The target is a transposase, or possibly one domain of it.

Target sequence: MNGQINGHAIFENVRRYRGIASLYRQTAAFRPGQSWSLLEQAKDWEERALAELESYFASRADYTARLAA

Starting minibinder sequence: MKSEEEIELEEKLLEEELEMNLLMLEVIKLARKSGSGDLYERLLPLVELAFRFYETSDIEEKLEIIKEYVELGKKLVEAFRKEIEEQ

Modelled complex:
């Protein structure tokens, strides 16, 4: 069915992006001269994961609202 | 062939799913505004409940998951709103 989003793939992407962000945060603790840049990278990956979740649930809300109409 | 009761349950479930999805979007919106660290750790239990909702085909299990989901989601909304007000 068109418009159905694979939640499993989205959840795996969210886990992966969170893991990358965690790695940047850990690296920043060991490299104080680069800490600001590494923490900015971590924030970017965390936002990417949030964007994935937001897009998924917005699509599900739109799809569900059309079915309920 | 579906009975009238099955159709009504399916319509109720569709409405509950819509509310579930809108609640998640509200939680994400408030989490961003709060500036809280570890946003993912706080959202993960809610995301996992949503995942279980879509993985099961048992209507009664779906309704039970929604009860847990709504309870947790409302607690997260309240917590994030308080944190925003305390900024």
């Amino acid at each position: 069915m068109n418009g159905q989003i694979n939640g499993h793939a989205i959840f795996e992407n969210v886990r992966r992006y969170r893991g990358i962000a965690s790695l940047y945060r850990q690296t920043a603790a060991f490299r104080p001269g680069q800490s600001w840049s590494l923490l900015e990278q971590a924030k970017d990956w965390e936002e990417r994961a949030l964007a994935e979740l937001e897009s998924y649930f917005a699509s599900r809300a739109d799809y569900t609202a059309r079915l309920a109409a | 062939m579906k009975s009238e009761e099955e159709i009504e349950l399916e319509e109720k479930l569709l409405e509950e799913e819509l509310e579930m999805n809108l609640l998640m979007l509200e939680v994400i919106k408030l989490a961003r505004k709060s500036g809280s660290g570890d946003l993912y750790e706080r959202l993960l239990p809610l995301v996992e409940l949503a995942f279980r909702f879509y993985e099961t085909s048992d209507i009664e299990e779906k309704l039970e998951i929604i009860k847990e989901y709504v309870e947790l989601g409302k607690k997260l909304v309240e917590a994030f709103r308080k944190e925003i007000e305390e900024q």

Every structure and binding outcome here is a computed prediction, and none has been measured.

## Design 1: positions 41, 48 and 50

The binder's second helix takes three substitutions: glutamate 41 to aspartate, glutamate 48 to glutamine and alanine 50 to leucine. Originally Glu41 grazes target Arg18, Glu48 has no steady partner, and Ala50 rests against target Phe57.

The variant scores below the starting sequence, which remains the working design. The model cannot place it confidently. Leucine may crowd target Phe57, though its effect cannot be separated from the others.

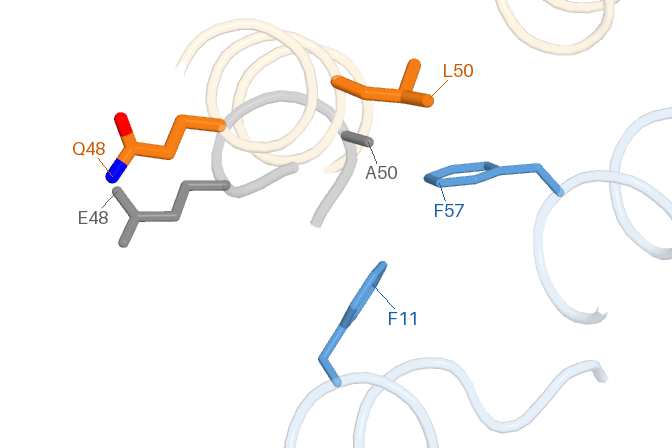
Alanine 50 to leucine and glutamate 48 to glutamine, with old side chains gray, new ones orange, and target Phe11 and Phe57 blue. Each close-up shows one of several predicted models, with close polar atoms joined by dashes; the text follows the consensus of the predictions, so the two can differ.

## Design 2: position 40

Near the start of the binder's second helix, tyrosine 40 to threonine removes a ring that lies against target Glu46 and Leu50.

The calculation strongly favors this, and it becomes the working design. Thr40 keeps that packing, adds target Arg18, and hydrogen-bonds to Arg18 and Glu46, with a backbone bond to Glu46 as well. Binder Leu39 now meets target Leu50. The ring was probably too bulky here, and a smaller residue lets the helix settle.

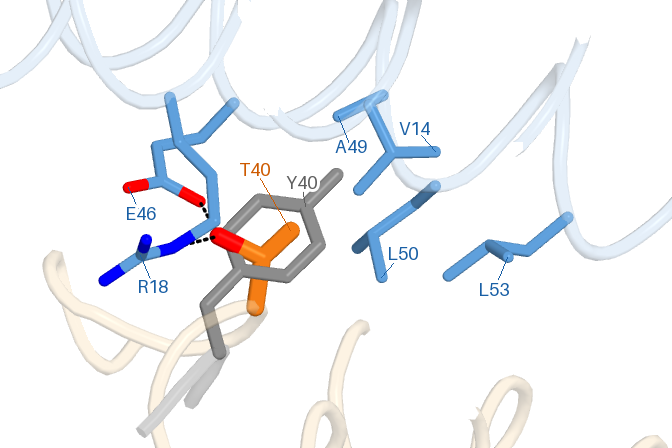
Tyrosine 40 to threonine among target Arg18, Glu46, Ala49 and Leu50.

## Design 3: position 43

Leucine 43 to methionine alters a second-helix binder residue that only brushes target Leu50.

The two designs score about level, and leucine stays. Methionine does pack against Leu50, but exchanging one hydrophobic side chain for another apparently adds little.

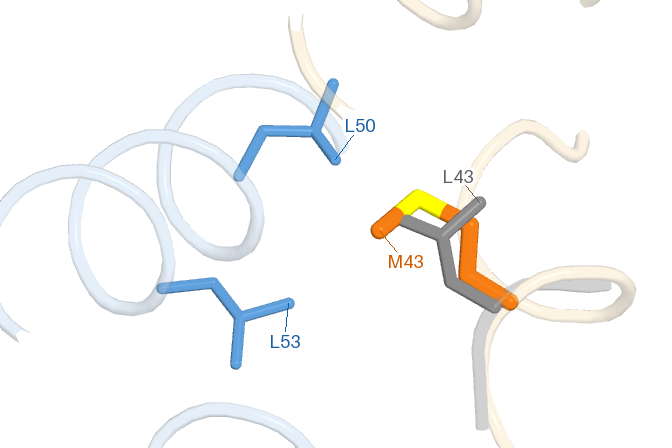
Leucine 43 to methionine beside target Leu50 and Leu53.

## Design 4: positions 22, 28 and 41

Leucine 22 to tryptophan and isoleucine 28 to methionine, in the binder's first helix, accompany glutamate 41 to aspartate. Ile28 sits against target Leu53 and Glu54, while Leu22 and Glu41 skim target Ala61 and Arg18, respectively.

By the model, this variant is far less likely to bind, and it is dropped. Met28 adds target Phe57 and Asp41 forms a salt bridge with Arg18, but Trp22 finds no steady partner. Binder Leu18 and Thr40 lose packing on target Ala61 and Glu46, respectively, so the gains may come at the expense of the existing fit.

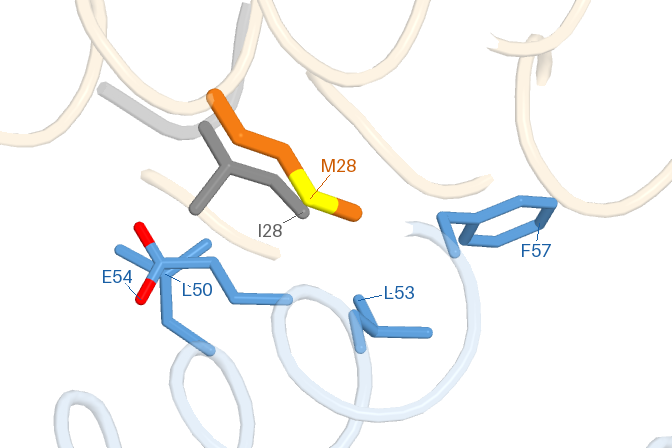
Isoleucine 28 to methionine with target Leu53, Glu54 and Phe57.

## Design 5: position 37

Glycine 37 to lysine falls in the loop after the binder's first helix, where the glycine makes a backbone hydrogen bond to target Arg25.

The prediction hardly moves, and the working design stands. Lys37 only grazes target Arg25 and Glu46, and binder Thr40 loses its hydrogen bond to target Arg18. Neither lost bond seems essential.

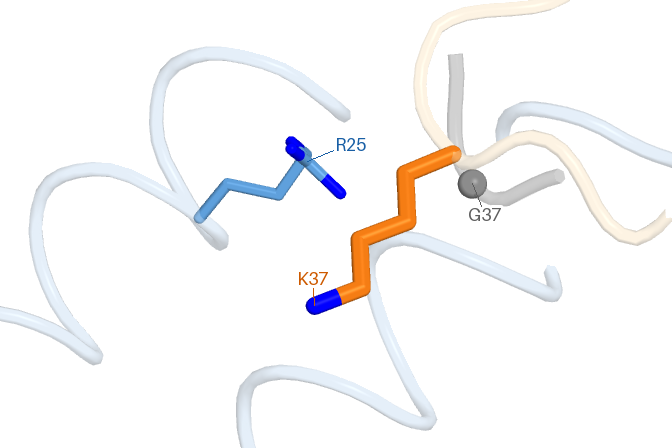
Glycine 37 to lysine near target Arg25.

## Design 6: positions 18, 24, 38 and 55

The binder receives leucine 18 to glutamate, methionine 24 to valine, aspartate 38 to asparagine and glutamate 55 to leucine. On the first helix, Leu18 covers target Ala61, Thr64 and Ala65, and Met24 meets target Phe57. The loop's Asp38 pairs with target Arg25, close to the like charge of target Glu46, and Glu55 brushes target His8.

This set is heavily disfavored and is discarded. Val24 retains Phe57 and Leu55 packs against His8, but Glu18 and Asn38 make only glancing contacts. Likely costs are a charge on a largely nonpolar patch and the lost salt bridge.

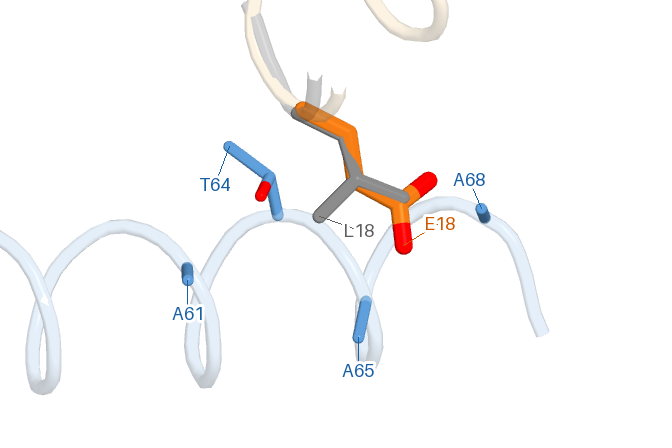
Leucine 18 to glutamate opposite target Ala61, Thr64, Ala65 and Ala68.

## Design 7: positions 37, 40, 51 and 70

Glycine 37 to lysine returns with threonine 40 to leucine, phenylalanine 51 to aspartate and valine 70 to isoleucine. Binder Gly37 hydrogen-bonds to target Arg25, and Thr40 to target Arg18 and Glu46. Phe51, on the second helix, lies against target Gly7, Phe11 and Tyr56, while Val70, on the third, has no steady target contact.

The combination scores above the working design and replaces it. Leu40 packs among target Arg18, Glu46, Ala49 and Leu50, suggesting that fit matters more there than threonine's hydroxyl. Asp51 keeps Phe11, hydrogen-bonds to target His8 and forms a salt bridge with target Arg15. These are plausible sources of the gain, since lysine 37 alone was neutral and Ile70 stays off the interface, but neither is isolated here.

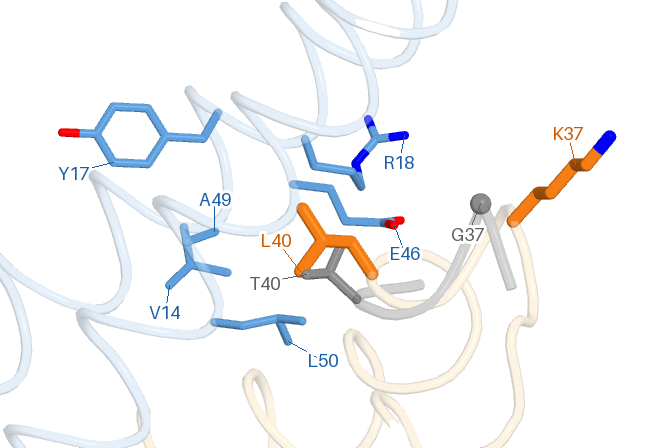
Threonine 40 to leucine and glycine 37 to lysine, with target Arg18, Glu46, Ala49 and Leu50.

## Design 8: position 51

Aspartate 51 to leucine replaces the binder residue that engages target His8, Phe11 and Arg15.

The calculation disfavors it, so aspartate is kept. Leu51 holds only Phe11, and binder Val47 and Tyr54 lose their packing on target Val14 and Phe11, respectively. Since leucine is broadly similar in shape, aspartate's polar interactions probably explain the difference.

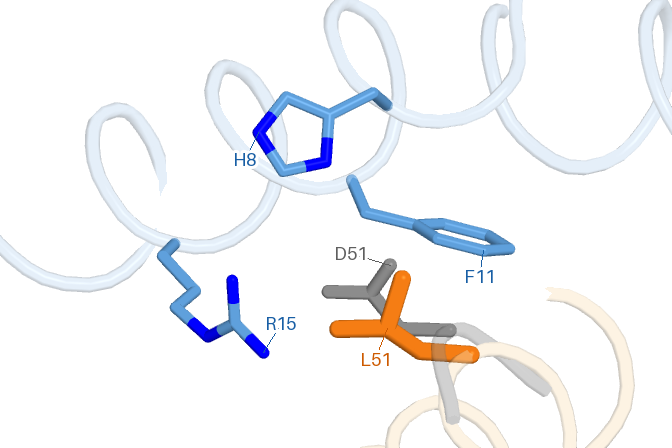
Aspartate 51 to leucine beside target His8, Phe11 and Arg15.

## Design 9: position 17

In the binder's first helix, glutamate 17 to tyrosine changes a residue that pairs with target Arg60 and leans on target Thr64.

Binding looks about as likely as before to the model, and glutamate remains. The ring contacts target Met1, Arg60 and Thr64. Added packing may offset both the missing salt bridge and the lost hydrogen bond from binder Asn21 to Thr64.

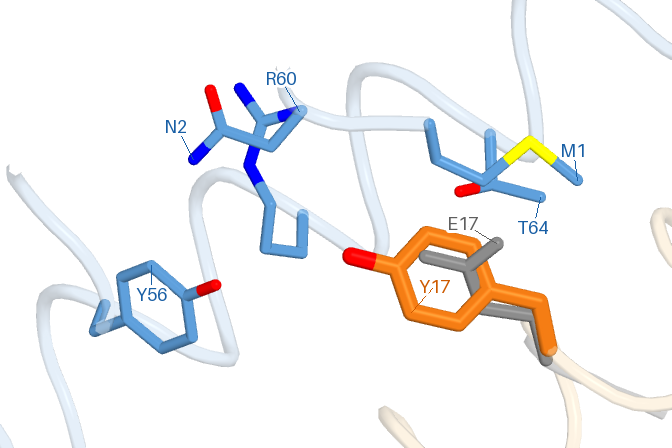
Glutamate 17 to tyrosine with target Met1, Arg60 and Thr64.

## Design 10: positions 17, 25 and 50

This design combines glutamate 17 to glutamine, leucine 25 to glycine and alanine 50 to methionine. Binder Glu17 pairs with target Arg60, Leu25 spans target Glu54, Phe57 and Ala58, and Ala50 tucks against target Phe11 and Phe57.

It scores far below the working design and is set aside. No reliable complex emerges to explain why. Glycine would remove central packing and weaken the first helix, and methionine may not fit against the phenylalanines.

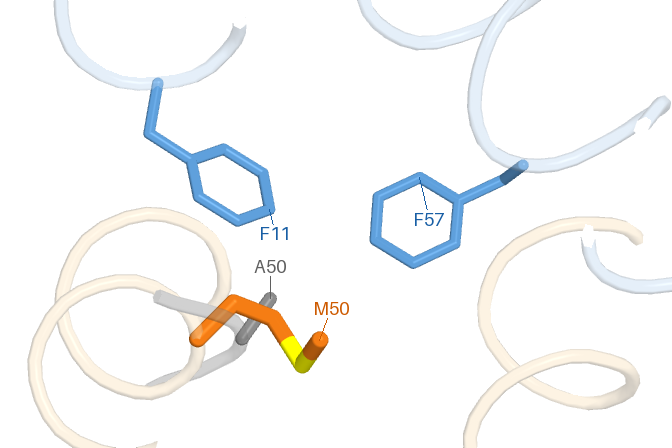
Alanine 50 to methionine beside target Phe11 and Phe57.

## Design 11: positions 17, 38, 40 and 48

The substitutions are glutamate 17 to arginine, aspartate 38 to tyrosine, leucine 40 to asparagine and glutamate 48 to arginine. Those binder acids pair with target Arg60, Arg25 and Arg15, in that order, and Leu40 nestles among target Arg18, Glu46, Ala49 and Leu50.

The model finds binding much less likely, and nothing is carried forward. Its docking is uncertain, but arginines facing target arginines should repel, and asparagine would offer less nonpolar surface than leucine.

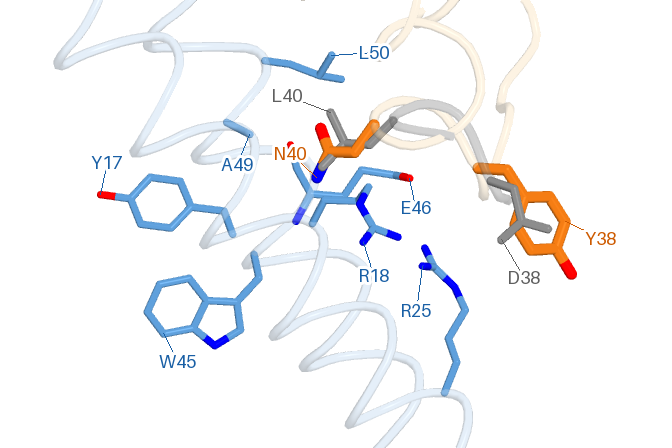
Leucine 40 to asparagine and aspartate 38 to tyrosine, overlaid on the earlier design's pose, with target Arg18, Arg25, Glu46 and Leu50.

## Design 12: positions 14, 22, 39 and 50

Here the binder takes leucine 14 to phenylalanine, leucine 22 to valine, leucine 39 to phenylalanine and alanine 50 to valine. Leu14 lies on target Thr64, Leu67 and Ala68, and Leu22 skims target Ala61. Leu39 makes a backbone hydrogen bond to target Glu46, and Ala50 meets target Phe11 and Phe57.

The result falls well below the working design, which is retained. Phe14 and Val50 keep the same partners, and Phe39 packs against target Glu46 and Leu50. However, binder Glu17 and Asn21 lose interactions with target Thr64, and binder Leu18 leaves target Ala65. Extra bulk may be nudging the first helix out of place.

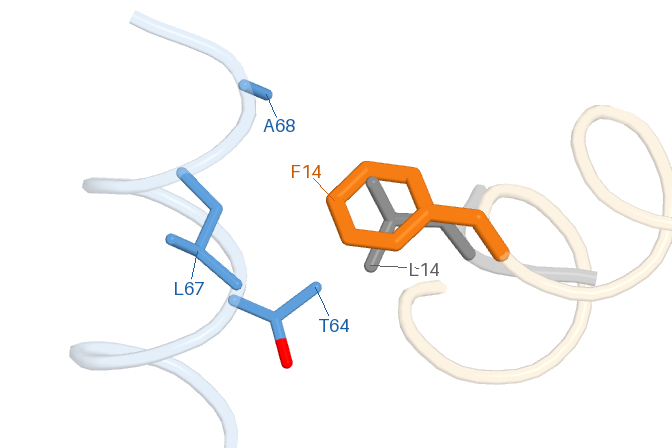
Leucine 14 to phenylalanine against target Thr64, Leu67 and Ala68.

## Design 13: position 32

Arginine 32 to histidine comes late in the binder's first helix, where arginine forms salt bridges with target Glu47 and Glu54 and lies across target Leu50.

Histidine is disfavored by the calculation, and arginine stays. His32 keeps Leu50 and hydrogen-bonds to Glu47, but the salt bridges are gone. A shorter, mostly neutral side chain is probably a poorer match for this acidic patch.

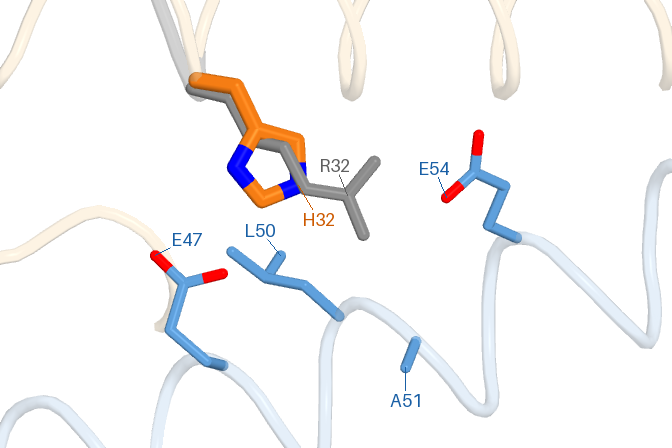
Arginine 32 to histidine with target Glu47, Leu50 and Glu54.

## Design 14: positions 32, 39 and 48

Arginine 32 to glutamine joins leucine 39 to alanine and glutamate 48 to arginine. Binder Arg32 bridges target Glu47 and Glu54, Leu39 has a backbone bond to target Glu46, and Glu48 pairs with target Arg15.

Predicted binding becomes far less likely, and the variant is dropped. With no trustworthy pose, the cause is uncertain, though it plausibly involves spoiled charge pairing on both helices.

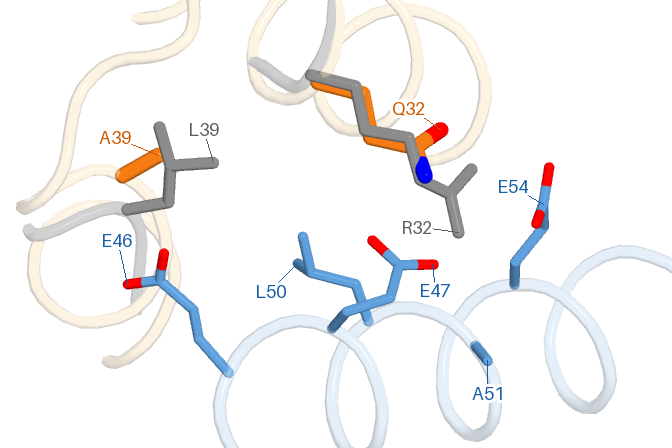
Arginine 32 to glutamine and leucine 39 to alanine, overlaid on the earlier design's pose, with target Glu46, Glu47, Leu50 and Glu54.

## Design 15: positions 17, 18, 25 and 43

The binder carries glutamate 17 to aspartate, leucine 18 to phenylalanine, leucine 25 to tryptophan and leucine 43 to glutamine. Glu17 pairs with target Arg60, and Leu43 brushes target Leu50. Leu18 covers target Ala61, Thr64 and Ala65, and Leu25 covers target Glu54, Phe57 and Ala58.

The calculation strongly disfavors the set, leaving the working design in place. The model settles on no dependable arrangement. Large rings where leucines sat against target alanines could hold the helices apart.

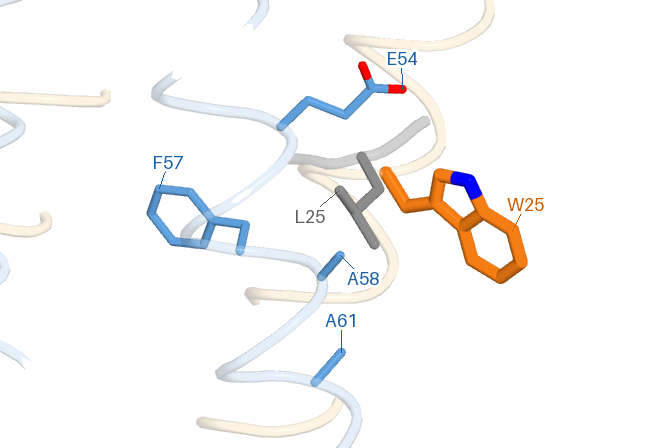
Leucine 25 to tryptophan, overlaid on the earlier design's pose, with target Glu54, Phe57, Ala58 and Ala61.

## Design 16: positions 39, 44 and 60

Leucine 39 to valine and leucine 44 to methionine lie in the binder's second helix, and glutamate 60 to glutamine in its third. Leu39 has its backbone bond to target Glu46, Leu44 grazes target Arg15 and Arg18, and Glu60 has no steady target partner.

This variant is more likely to bind, by the model, and becomes the working design. Val39 keeps the bond and adds packing on Glu46, Met44 reaches target Val14 and Arg18, and Gln60 remains off the interface. Closer packing along the second helix is the likely reason, though no single substitution can claim it.

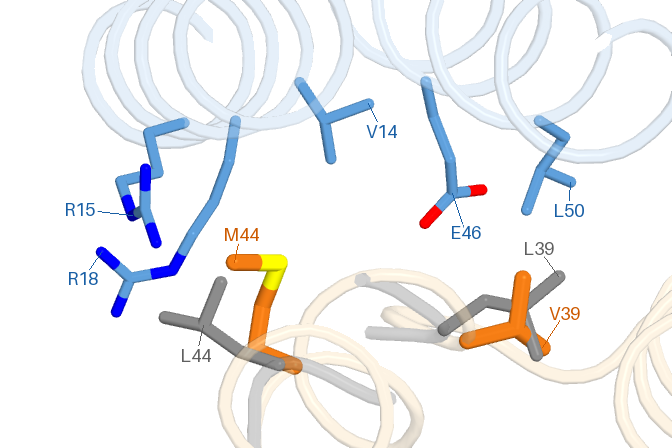
Leucine 39 to valine and leucine 44 to methionine with target Val14, Arg18 and Glu46.

## Design 17: positions 14, 41, 51 and 54

Leucine 14 to isoleucine accompanies glutamate 41 to arginine, aspartate 51 to glycine and tyrosine 54 to valine. Binder Leu14 touches target Thr64, Leu67 and Ala68, and Glu41 now pairs with target Arg18. Asp51 engages target His8, Phe11 and Arg15, while Tyr54 rests on target Phe11, Tyr56 and Arg60.

The variant roughly ties with the working design and is not adopted. Ile14 loses Thr64, Arg41 keeps only packing on Arg18, Gly51 scarcely reaches Phe11, and Val54 shifts to target Gln4 and His8. The contacts do not explain why these losses cost so little.

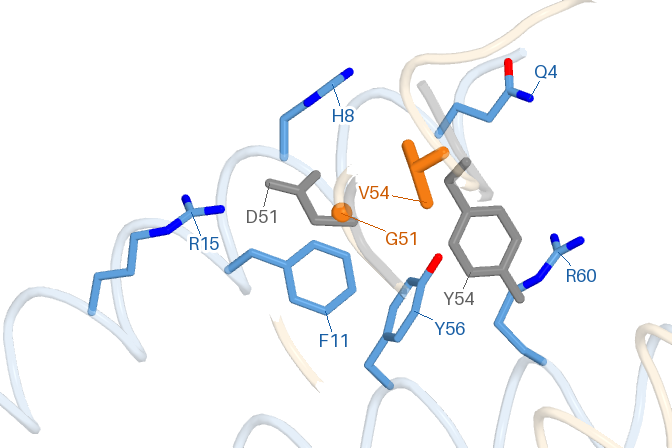
Tyrosine 54 to valine and aspartate 51 to glycine with target Gln4, His8, Phe11 and Arg15.

## What the target wants

Design 16 is the best overall, scoring far above the start with a confidently predicted interface.

Its sequence: MKSEEEIELEEKLLEEELEMNLLMLEVIKLARKSGSKDVLERLMPLVELADRFYETSDIQEKLEIIKEYIELGKKLVEAFRKEIEEQ

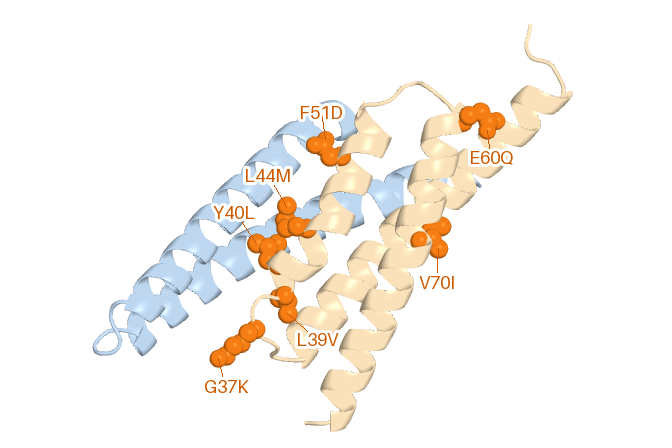
The final complex, with the target pale blue, the binder pale orange and side chains that differ from the start as orange spheres.

The predictions favor two binder helices packing closely around target Phe11, Leu53 and Phe57. On the first, leucines at 14, 18 and 25 follow the target's alanine-rich surface, supported by Met24, Ile28 and the hydrogen-bonding Asn21. On the second, Val47, a small Ala50 and Tyr54 meet the target's aromatic residues. The clearest preference is at binder position 40, where threonine far outperforms tyrosine and leucine also serves well. Val39 and Met44 extend that packing as part of a favored combination.

Around this core, the predictions favor complementary charge: binder Arg32 for target Glu47 and Glu54, and binder acids at 38, 41 and 48 for target Arg25, Arg18 and Arg15, respectively. Aspartate is preferred to leucine at binder position 51, although glycine is tolerated alongside other changes, as is arginine at 41. Binder position 17 accepts either glutamate or tyrosine.

The calculation argues against histidine at binder position 32. With less certainty, because these came only in combinations, it also disfavors enlarging Ala50, putting aromatic rings at 14, 18 or 25, charging position 18, stripping the side chain from 25, and placing arginine at 48.